# Substitutions in an antibody Fv against a Rhodanobacter DUF2188 domain-containing protein

Target sequence: MEIFYIPLNADAKHGWTIPIPRDGEKQFATRLEALAFARKLAQEESSIKRENNYLCVEGGDRRWRLFTADLMPVAE

Starting Fv, numbered sequentially along each chain: VH: QITLKESGPTLVKPTQTLTLTCTFSGFSLYIMPVGASWIRQPPGKALEWLASIYLDVLKFYNPSLKSRLTVTKDTSKNQVVLTMTNMDPVDTATYYCARINNTYLDYWGQGTLVTVSS VL: DIQMTQSPSSLSTSVGDRVTITCRASQDIDPRLAWYQQKPGKAPKLLIYDASKLQSGVASRFSGSGSGTDFTFTISSLQPEDVATYFCQQSYRDSWTFGQGTKLEIK

This is the structural model for those sequences.
Amino acid sequence: MEIFYIPLNADAKHGWTIPIPRDGEKQFATRLEALAFARKLAQEESSIKRENNYLCVEGGDRRWRLFTADLMPVAE
Amino acid sequence: QITLKESGPTLVKPTQTLTLTCTFSGFSLYIMPVGASWIRQPPGKALEWLASIYLDVLKFYNPSLKSRLTVTKDTSKNQVVLTMTNMDPVDTATYYCARINNTYLDYWGQGTLVTVSS
Amino acid sequence: DIQMTQSPSSLSTSVGDRVTITCRASQDIDPRLAWYQQKPGKAPKLLIYDASKLQSGVASRFSGSGSGTDFTFTISSLQPEDVATYFCQQSYRDSWTFGQGTKLEIK
């Protein structure tokens, strides 16, 4: 199982950083690119490894929320 | 400094329900999207994972113990609570709470020994 | 349920020696593996995550490798403070398991 964390704001030097379990990490200049990459990685790993993977996204209200790899919310 | 501390009874009678509380200091469970986990270790034996919780909604339980376990999170108190029903002498162990970073346990409490005995 | 088998169960070597501990999973868990150090009377400490990534603040003499079902933990040059029991842990799915541990001692 993998959880990809997508903060609201970028790090000033590094932007958005998405870990790659074996290949270190990848940095993105925009949140949208980071989210798209993390979703794609989560979907591919779920299919290959037959496991659930999640996105944990910080919303505009500064609250973190969990989503499945298909961007369906995990119920509160 | 990030610390975790387990609290609860150290002696429980067979069939009773154990309730353990993990209190986090040095970070907020509300502000940081980390998880929490409960692990136990019988004296001289291997570690056994019990339960994990992310935020207050995503929960996972050890399948062999799932019917006996409940994990909850009180974000306002910076606490995670484990409930384990129908305690037996074989459940005597040191119980740890730990912070989950993604799926790995990066900070652990010191542990609390729970003895189940008449 | 995914079983994790560590080898050896115990090991005694000299300061400065290379130490190798293996962990085998009953199925492919790659790369959902961590290594922990537990000193007597203490809680475990995370050393390696994602099979090969070094946790922050952990000495560079510790390393991890492996793929599929077979994983290796290495101490490049054993130090006196490395006397401990070492555990692997898989986090492949929603049910996590630890290896039985490897007790490391110094001659």
């Amino acid at each position: 199982m993998e959880i990809f964390y997508i903060p609201l704001n970028a790090d000033a030097k590094h932007g958005w950083t998405i870990p790659i379990p074996r290949d270190g990490e990848k940095q993105f200049a925009t949140r949208l690119e980071a989210l798209a990459f993390a979703r794609k990685l989560a979907q591919e790993e779920s299919s290959i490894k037959r496991e659930n993977n999640y996105l944990c996204v910080e919303g505009g209200d500064r609250r973190w929320r969990l989503f499945t790899a298909d961007l369906m919310p995990v119920a509160e | 400094q990030i610390t975790l501390k387990e609290s609860g009874p150290t002696l429980v009678k067979p069939t009773q329900t154990l309730t353990l509380t993990c209190t986090f200091s040095g970070f907020s469970l509300y502000i940081m999207p980390v998880g929490a986990s409960w692990i136990r270790q019988p004296p001289g034996k291997a570690l056994e994972w019990l339960a994990s919780i992310y935020l207050d909604v995503l929960k996972f339980y050890n399948p062999s113990l799932k019917s006996r376990l409940t994990v909850t999170k009180d974000t306002s108190k910076n606490q995670v609570v484990l409930t384990m029903t129908n305690m037996d002498p074989v459940d005597t162990a040191t119980y740890y709470c730990a912070r989950i970073n993604n799926t790995y346990l990066d900070y652990w409490g010191q542990g609390t020994l729970v003895t189940v005995s008449s | 349920d995914i079983q994790m088998t560590q080898s050896p169960s115990s090991l005694s070597t000299s300061v400065g020696d290379r130490v190798t501990i293996t962990c085998r999973a009953s199925q492919d868990i790659d790369p959902r593996l961590a290594w922990y150090q537990q000193k007597p009377g203490k809680a475990p400490k995370l050393l390696i995550y994602d099979a090969s990534k070094l946790q922050s603040g952990v000495a560079s003499r510790f390393s991890g490798s492996g793929s599929g079902t077979d994983f290796t933990f290495t101490i490049s040059s054993l130090q006196p403070e490395d006397v401990a029991t070492y555990f692997c842990q898989q986090s492949y799915r929603d049910s996590w398991t630890f290896g039985q541990g490897t007790k490391l001692e110094i001659k």

All structures and binding effects here were computed rather than measured, and could be mistaken.

## Candidate 1: heavy isoleucine 31 to aspartate and phenylalanine 60 to asparagine

Heavy Ile31 made a backbone hydrogen bond to target Trp64, and heavy Phe60 lay against target Met1 and Tyr54. With both substitutions in the binder, predicted affinity rose, and this candidate became the incumbent.

Heavy Asp31 only grazed target Trp64, heavy Asn60 only grazed target Met1, and light Arg32 settled against target Glu2. These mostly thinner contacts did not explain the gain.

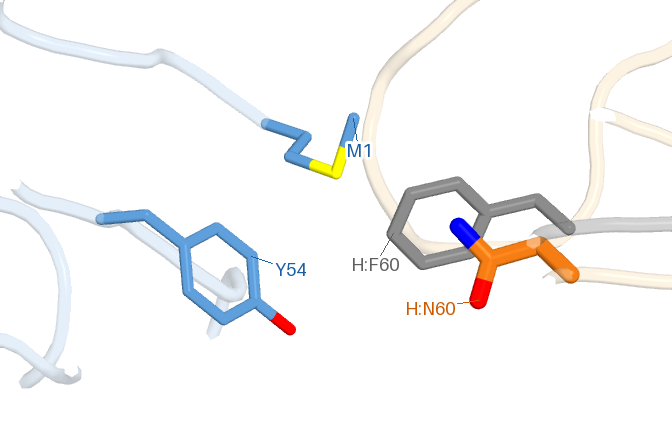
Heavy phenylalanine 60 to asparagine near target Met1 and Tyr54, with the old side chain gray, the new one orange and the target blue. The close-ups each come from a single predicted structure, whose polar contacts are dashed; the text counts only contacts that most of the models share.

## Candidate 2: heavy asparagine 102 to glutamine, light arginine 32 to tryptophan

Heavy Asn102 hydrogen-bonded to target Ile3 and Tyr5, while light Arg32 formed salt bridges with target Glu2 and Glu51. In the model, the target found this candidate a looser partner, so the incumbent stayed.

Heavy Gln102 kept only the bond to the target Ile3 backbone. Light Trp32 covered target Met1 and Glu2 and hydrogen-bonded to Glu51. Losing a positive charge beside those glutamates may have hurt, though neither substitution was tested alone.

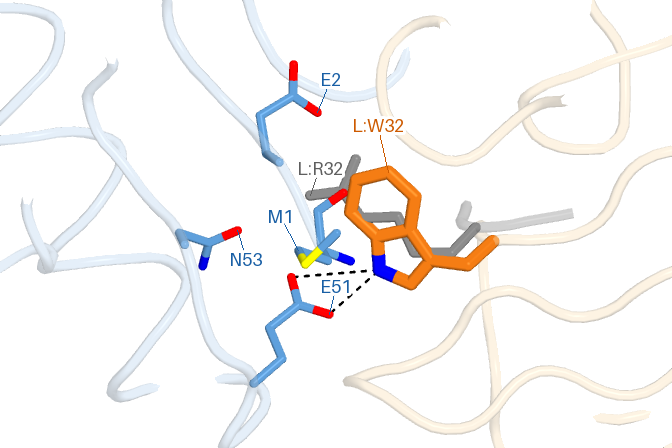
Light arginine 32 to tryptophan beside target Met1, Glu2, Glu51 and Asn53.

## Candidate 3: heavy proline 33 to aspartate and lysine 59 to tyrosine

Heavy Pro33 rested on target Tyr5 and Trp64, with a backbone hydrogen bond to Tyr5. Heavy Lys59 had no consistent partner. The prediction was much weaker binding, and the candidate was dropped.

No reliable pose emerged, so new contacts could not be read. My guess is that a charged aspartate suited the aromatic patch poorly, and that CDR-H1 missed proline's rigidity.

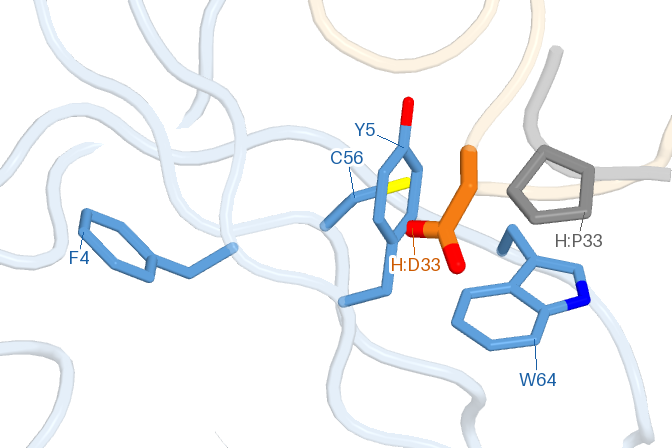
Heavy proline 33 to aspartate, laid onto the incumbent's pose near target Tyr5 and Trp64.

## Candidate 4: heavy proline 33 to leucine, light aspartate 30 to threonine and arginine 93 to asparagine

Heavy Pro33 sat on the same aromatic patch. Light Asp30 salt-bridged target Arg22 and made a backbone bond to Lys49, while light Arg93 bonded to the backbone of target Arg50, close to its like charge. Predicted affinity was flagged sharply down, and nothing was kept.

The complex could not be placed with confidence. Leucine is hydrophobic but lacks proline's backbone constraint, which may have mattered, as may the loss of the light Asp30 charge.

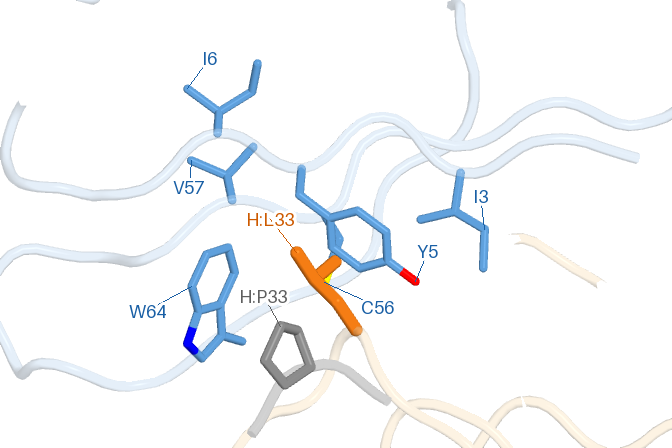
Heavy proline 33 to leucine, laid onto the incumbent's pose near target Ile3, Tyr5 and Trp64.

## Candidate 5: heavy tyrosine 30 to tryptophan and proline 33 to valine, light arginine 93 to lysine

Heavy Tyr30 leaned on target Arg63 and hydrogen-bonded to it. Heavy Pro33 touched target Tyr5 and Trp64, and light Arg93 touched target Arg50. In the calculation, these substitutions appeared to compromise binding severely, and the incumbent held.

Again there was no trustworthy pose. Replacement of heavy Pro33 was the common thread with candidates 3 and 4, which suggested a need for proline without isolating it.

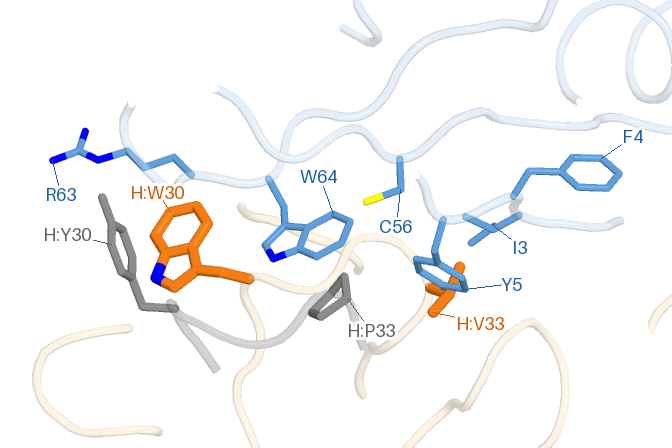
Heavy proline 33 to valine and tyrosine 30 to tryptophan, laid onto the incumbent's pose near target Tyr5, Arg63 and Trp64.

## Candidate 6: heavy aspartate 31 to threonine, asparagine 102 to lysine and threonine 103 to serine

Heavy Asp31 grazed target Trp64. In CDR-H3, heavy Asn102 bonded to target Ile3 and Tyr5, and heavy Thr103 rested on target Met1. Once the binder carried these substitutions, its predicted affinity rose, making it the new incumbent.

Heavy Lys102 had no steady partner, and heavy Thr31 and Ser103 made only glancing contact. Elsewhere, heavy Leu58 reached target Met1, and light Tyr92 and Arg93 gained hydrogen bonds to target Lys49. Other contacts lapsed, including heavy Pro33's bond to target Tyr5. A small reseating of the interface may have produced the gain.

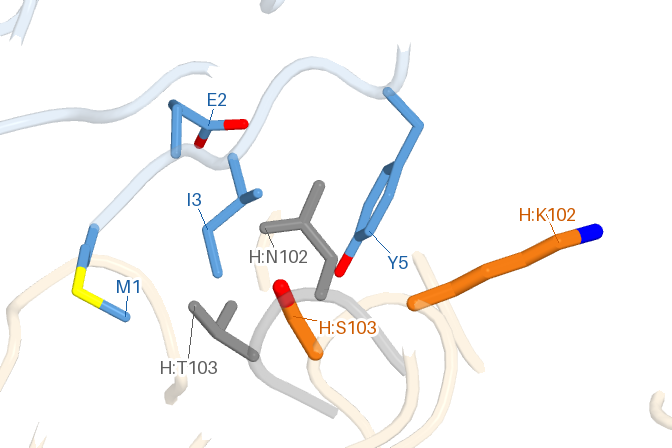
Heavy asparagine 102 to lysine and threonine 103 to serine near target Met1, Glu2, Ile3 and Tyr5.

## Candidate 7: heavy valine 57 to histidine and leucine 58 to isoleucine, light serine 91 to isoleucine

Heavy Val57 touched target Val74, heavy Leu58 nestled among target Met1, Tyr54 and Leu66, and light Ser91 brushed target Met1. Together the substitutions made a far looser predicted partner, and they were discarded.

The pose was too uncertain to interpret. Extra bulk or altered branching may have disrupted the fit around these hydrophobic target residues.

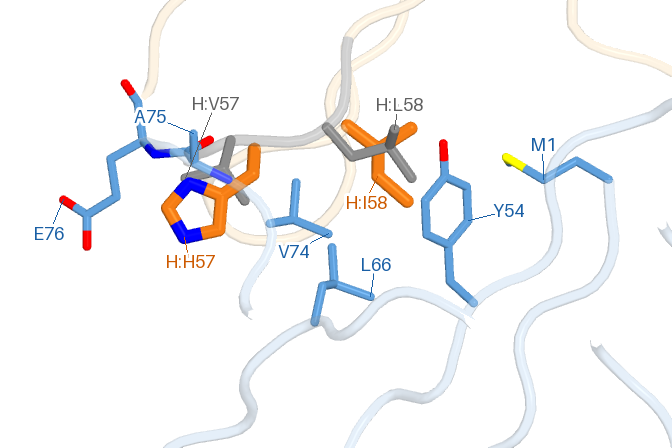
Heavy valine 57 to histidine and leucine 58 to isoleucine near target Met1, Tyr54, Leu66 and Val74.

## Candidate 8: heavy tyrosine 30 to valine, proline 33 to aspartate and leucine 55 to phenylalanine

Heavy Tyr30 held target Arg63, heavy Pro33 met target Tyr5 and Trp64, and heavy Leu55 lay along target Trp64, Arg65 and Leu66. Binding was expected to weaken greatly, so the incumbent stayed.

No dependable pose was found. All three substitutions faced one target strand and plausibly spoiled the fit against it, though their shares could not be separated.

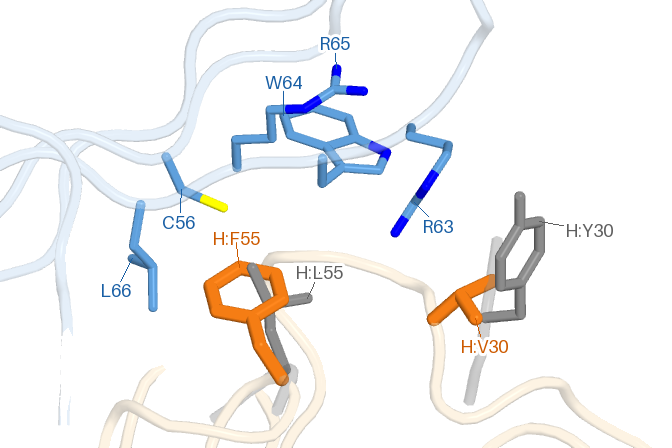
Heavy leucine 55 to phenylalanine and tyrosine 30 to valine, laid onto the incumbent's pose near target Arg63, Trp64, Arg65 and Leu66.

## Candidate 9: heavy aspartate 56 to serine and lysine 59 to aspartate, light aspartate 30 to lysine

Heavy Asp56 skimmed target Glu76, which heavy Lys59 now salt-bridged. Light Asp30 lay against target Arg22 with a backbone hydrogen bond. The computed affinity came back steeply down, and the candidate was set aside.

Heavy Ser56 and Asp59 made no lasting contact, while light Lys30 touched target Pro21 and Arg22. Both charge reversals put like charges near each other, probably outweighing small gains at target Met1 and Glu2.

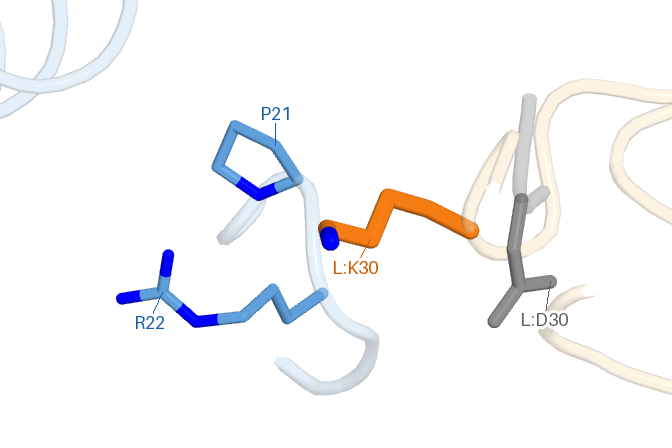
Light aspartate 30 to lysine beside target Pro21 and Arg22.

## Candidate 10: heavy tyrosine 30 to phenylalanine, light arginine 32 to lysine and arginine 93 to glycine

Heavy Tyr30 hydrogen-bonded to target Arg63, and light Arg32 paired with target Glu2. Light Arg93 salt-bridged target Glu51 and bonded to the backbones of Met1 and Lys49. As modelled, the set appeared to damage binding badly and was not kept.

Heavy Phe30 still touched target Arg63 but lost the hydrogen bond, and light Lys32 preserved its salt bridge. Light Gly93 hardly reached the target. Its missing side chain and added flexibility were plausible culprits, though not isolated ones.

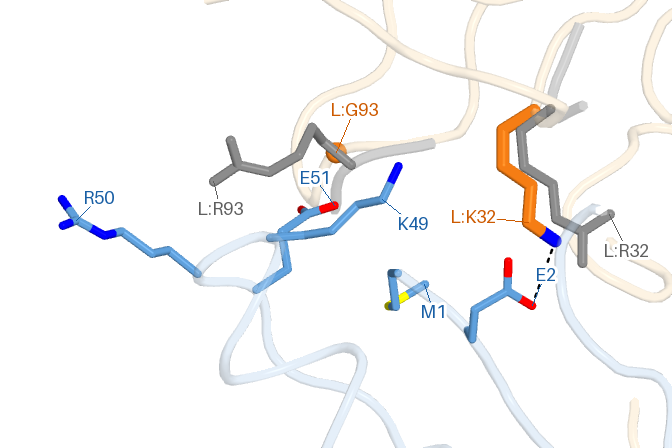
Light arginine 93 to glycine and arginine 32 to lysine near target Met1, Glu2, Lys49 and Glu51.

## Candidate 11: heavy tyrosine 54 to arginine, light aspartate 30 to isoleucine

Heavy Tyr54 covered target Met1 and Ile3, and light Asp30 engaged target Arg22. With this pair in the binder, predicted affinity fell, leaving the incumbent in place.

Heavy Arg54 retained only target Ile3. Light Ile30 touched target Pro21 and Arg22 without the backbone bond. Light-chain hydrogen bonds appeared elsewhere, but perhaps could not offset putting a charge on a hydrophobic patch and removing an acid beside an arginine.

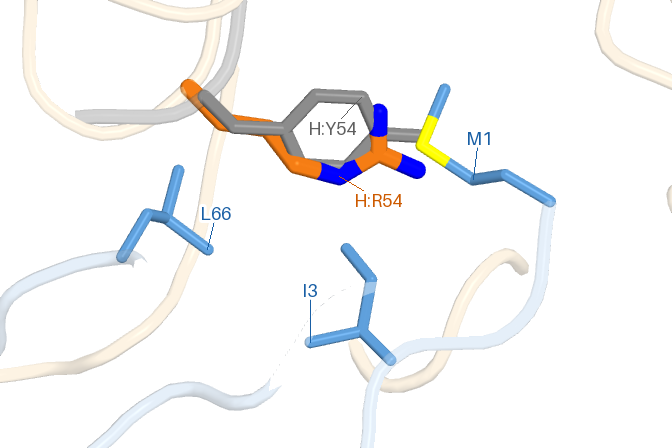
Heavy tyrosine 54 to arginine near target Met1, Ile3 and Leu66.

## Candidate 12: heavy threonine 31 to aspartate, light aspartate 94 to serine

Heavy Thr31 brushed target Trp64. Light Asp94 touched target Met1 and made a backbone bond to Glu51, which brought their negative charges close. The target was predicted to find this candidate a tighter partner, and it became the incumbent.

Light Ser94 kept the backbone bond and added a side-chain hydrogen bond to target Glu51. Heavy Asp31 remained peripheral, while heavy Pro33 regained its bond to target Tyr5. Trading repulsion for a hydrogen bond was a likely benefit, although the heavy substitution could also have contributed.

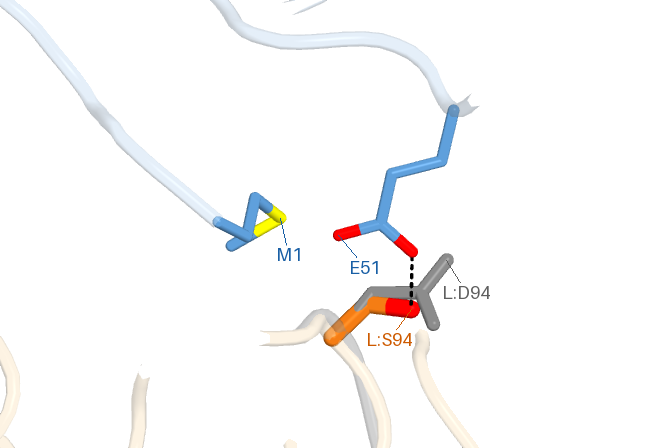
Light aspartate 94 to serine beside target Met1 and Glu51.

## Candidate 13: heavy valine 57 to isoleucine, lysine 59 to arginine and serine 103 to arginine

Heavy Val57 rested on target Val74 and Glu76. Heavy Lys59 just reached target Glu76, as heavy Ser103 did target Met1. The forecast was weaker binding, so the incumbent remained.

Heavy Ile57 added target Leu66, but both arginines made only marginal contact. Hydrogen bonds from heavy Tyr30 to target Arg63 and heavy Pro33 to target Tyr5 disappeared, suggesting that the larger side chains shifted how CDR-H1 sat.

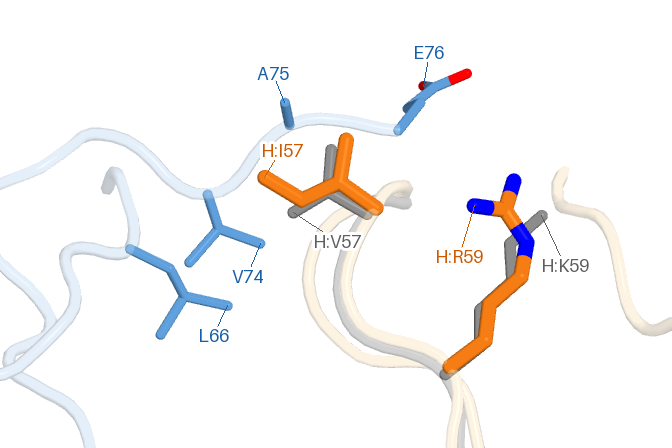
Heavy valine 57 to isoleucine and lysine 59 to arginine near target Leu66, Val74 and Glu76.

## Candidate 14: heavy leucine 58 to tyrosine, light arginine 93 to lysine and serine 94 to histidine

Heavy Leu58 contacted target Met1, Tyr54 and Leu66. Light Arg93 lay on target Lys49 and Glu51, and light Ser94 touched target Met1 and bonded to Glu51. Modelled affinity was flagged far down, and none of these went forward.

Heavy Tyr58 kept the same neighbours, light Lys93 bonded to the target Lys49 backbone, and light His94 spread onto target Asn52 and Tyr54. However, heavy Tyr54 lost target Met1, and heavy Pro33 lost its bond to target Tyr5. Crowding around target Met1 was a plausible cause.

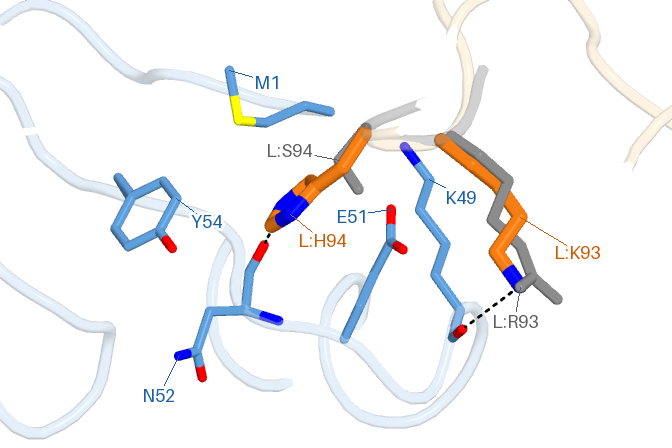
Light serine 94 to histidine and arginine 93 to lysine near target Met1, Lys49, Glu51, Asn52 and Tyr54.

## Candidate 15: light tyrosine 92 to isoleucine and serine 94 to histidine

Light Tyr92 made backbone bonds to target Met1 and Lys49 and leaned on the latter. Light Ser94 touched target Met1 and bonded to Glu51. In the prediction, the pair appeared to compromise binding, and the incumbent held.

Light Ile92 and His94 preserved essentially the same contacts, which left the decline unexplained.

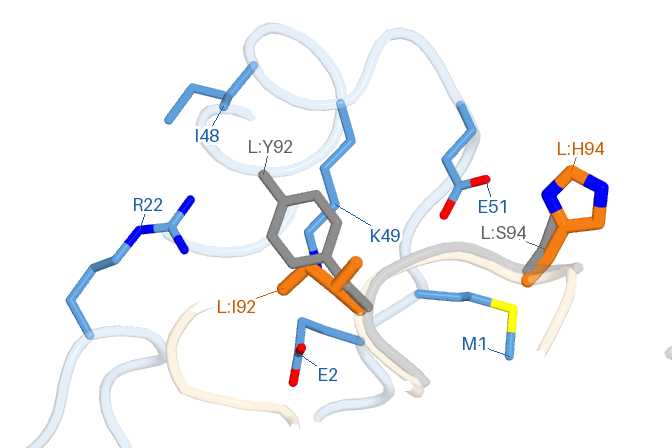
Light tyrosine 92 to isoleucine and serine 94 to histidine near target Met1, Lys49 and Glu51.

## The resulting design and what the target wanted

Candidate 12 was the best overall, with a confidently modelled interface and far better predicted binding than the start. It carried heavy isoleucine 31 to aspartate, phenylalanine 60 to asparagine, asparagine 102 to lysine and threonine 103 to serine, plus light aspartate 94 to serine.

Final sequence: VH: QITLKESGPTLVKPTQTLTLTCTFSGFSLYDMPVGASWIRQPPGKALEWLASIYLDVLKNYNPSLKSRLTVTKDTSKNQVVLTMTNMDPVDTATYYCARINKSYLDYWGQGTLVTVSS VL: DIQMTQSPSSLSTSVGDRVTITCRASQDIDPRLAWYQQKPGKAPKLLIYDASKLQSGVASRFSGSGSGTDFTFTISSLQPEDVATYFCQQSYRSSWTFGQGTKLEIK

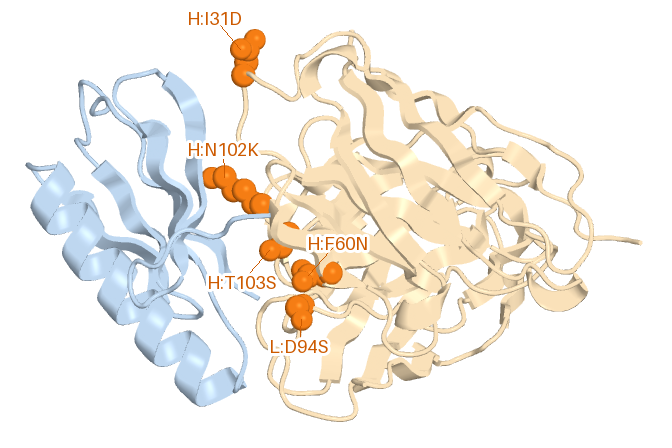
The final complex, with the target pale blue, the binder pale orange and side chains that differ from the start as orange spheres.

Substitutions always came in groups, so these preferences are inferences. On the heavy chain, the predictions favored Pro33 against target Tyr5 and Trp64, a hydrogen-bonding Tyr30 at target Arg63, and an aromatic Tyr54 over target Met1 and Ile3. They also favored aliphatic heavy Leu55, Val57 and Leu58 on the surface around target Leu66.

On the light chain, they favored Pro31 against target Arg22, a positive Arg32 at target Glu2, Tyr92 and Arg93 along target Lys49, and a small, neutral hydrogen-bonding Ser94 at target Glu51.

Heavy positions 31, 60, 102 and 103 tolerated some change. The predictions went against candidates that replaced heavy Pro33 or light Arg93, added bulk around target Met1, or placed like charges beside target Arg22 and Glu76.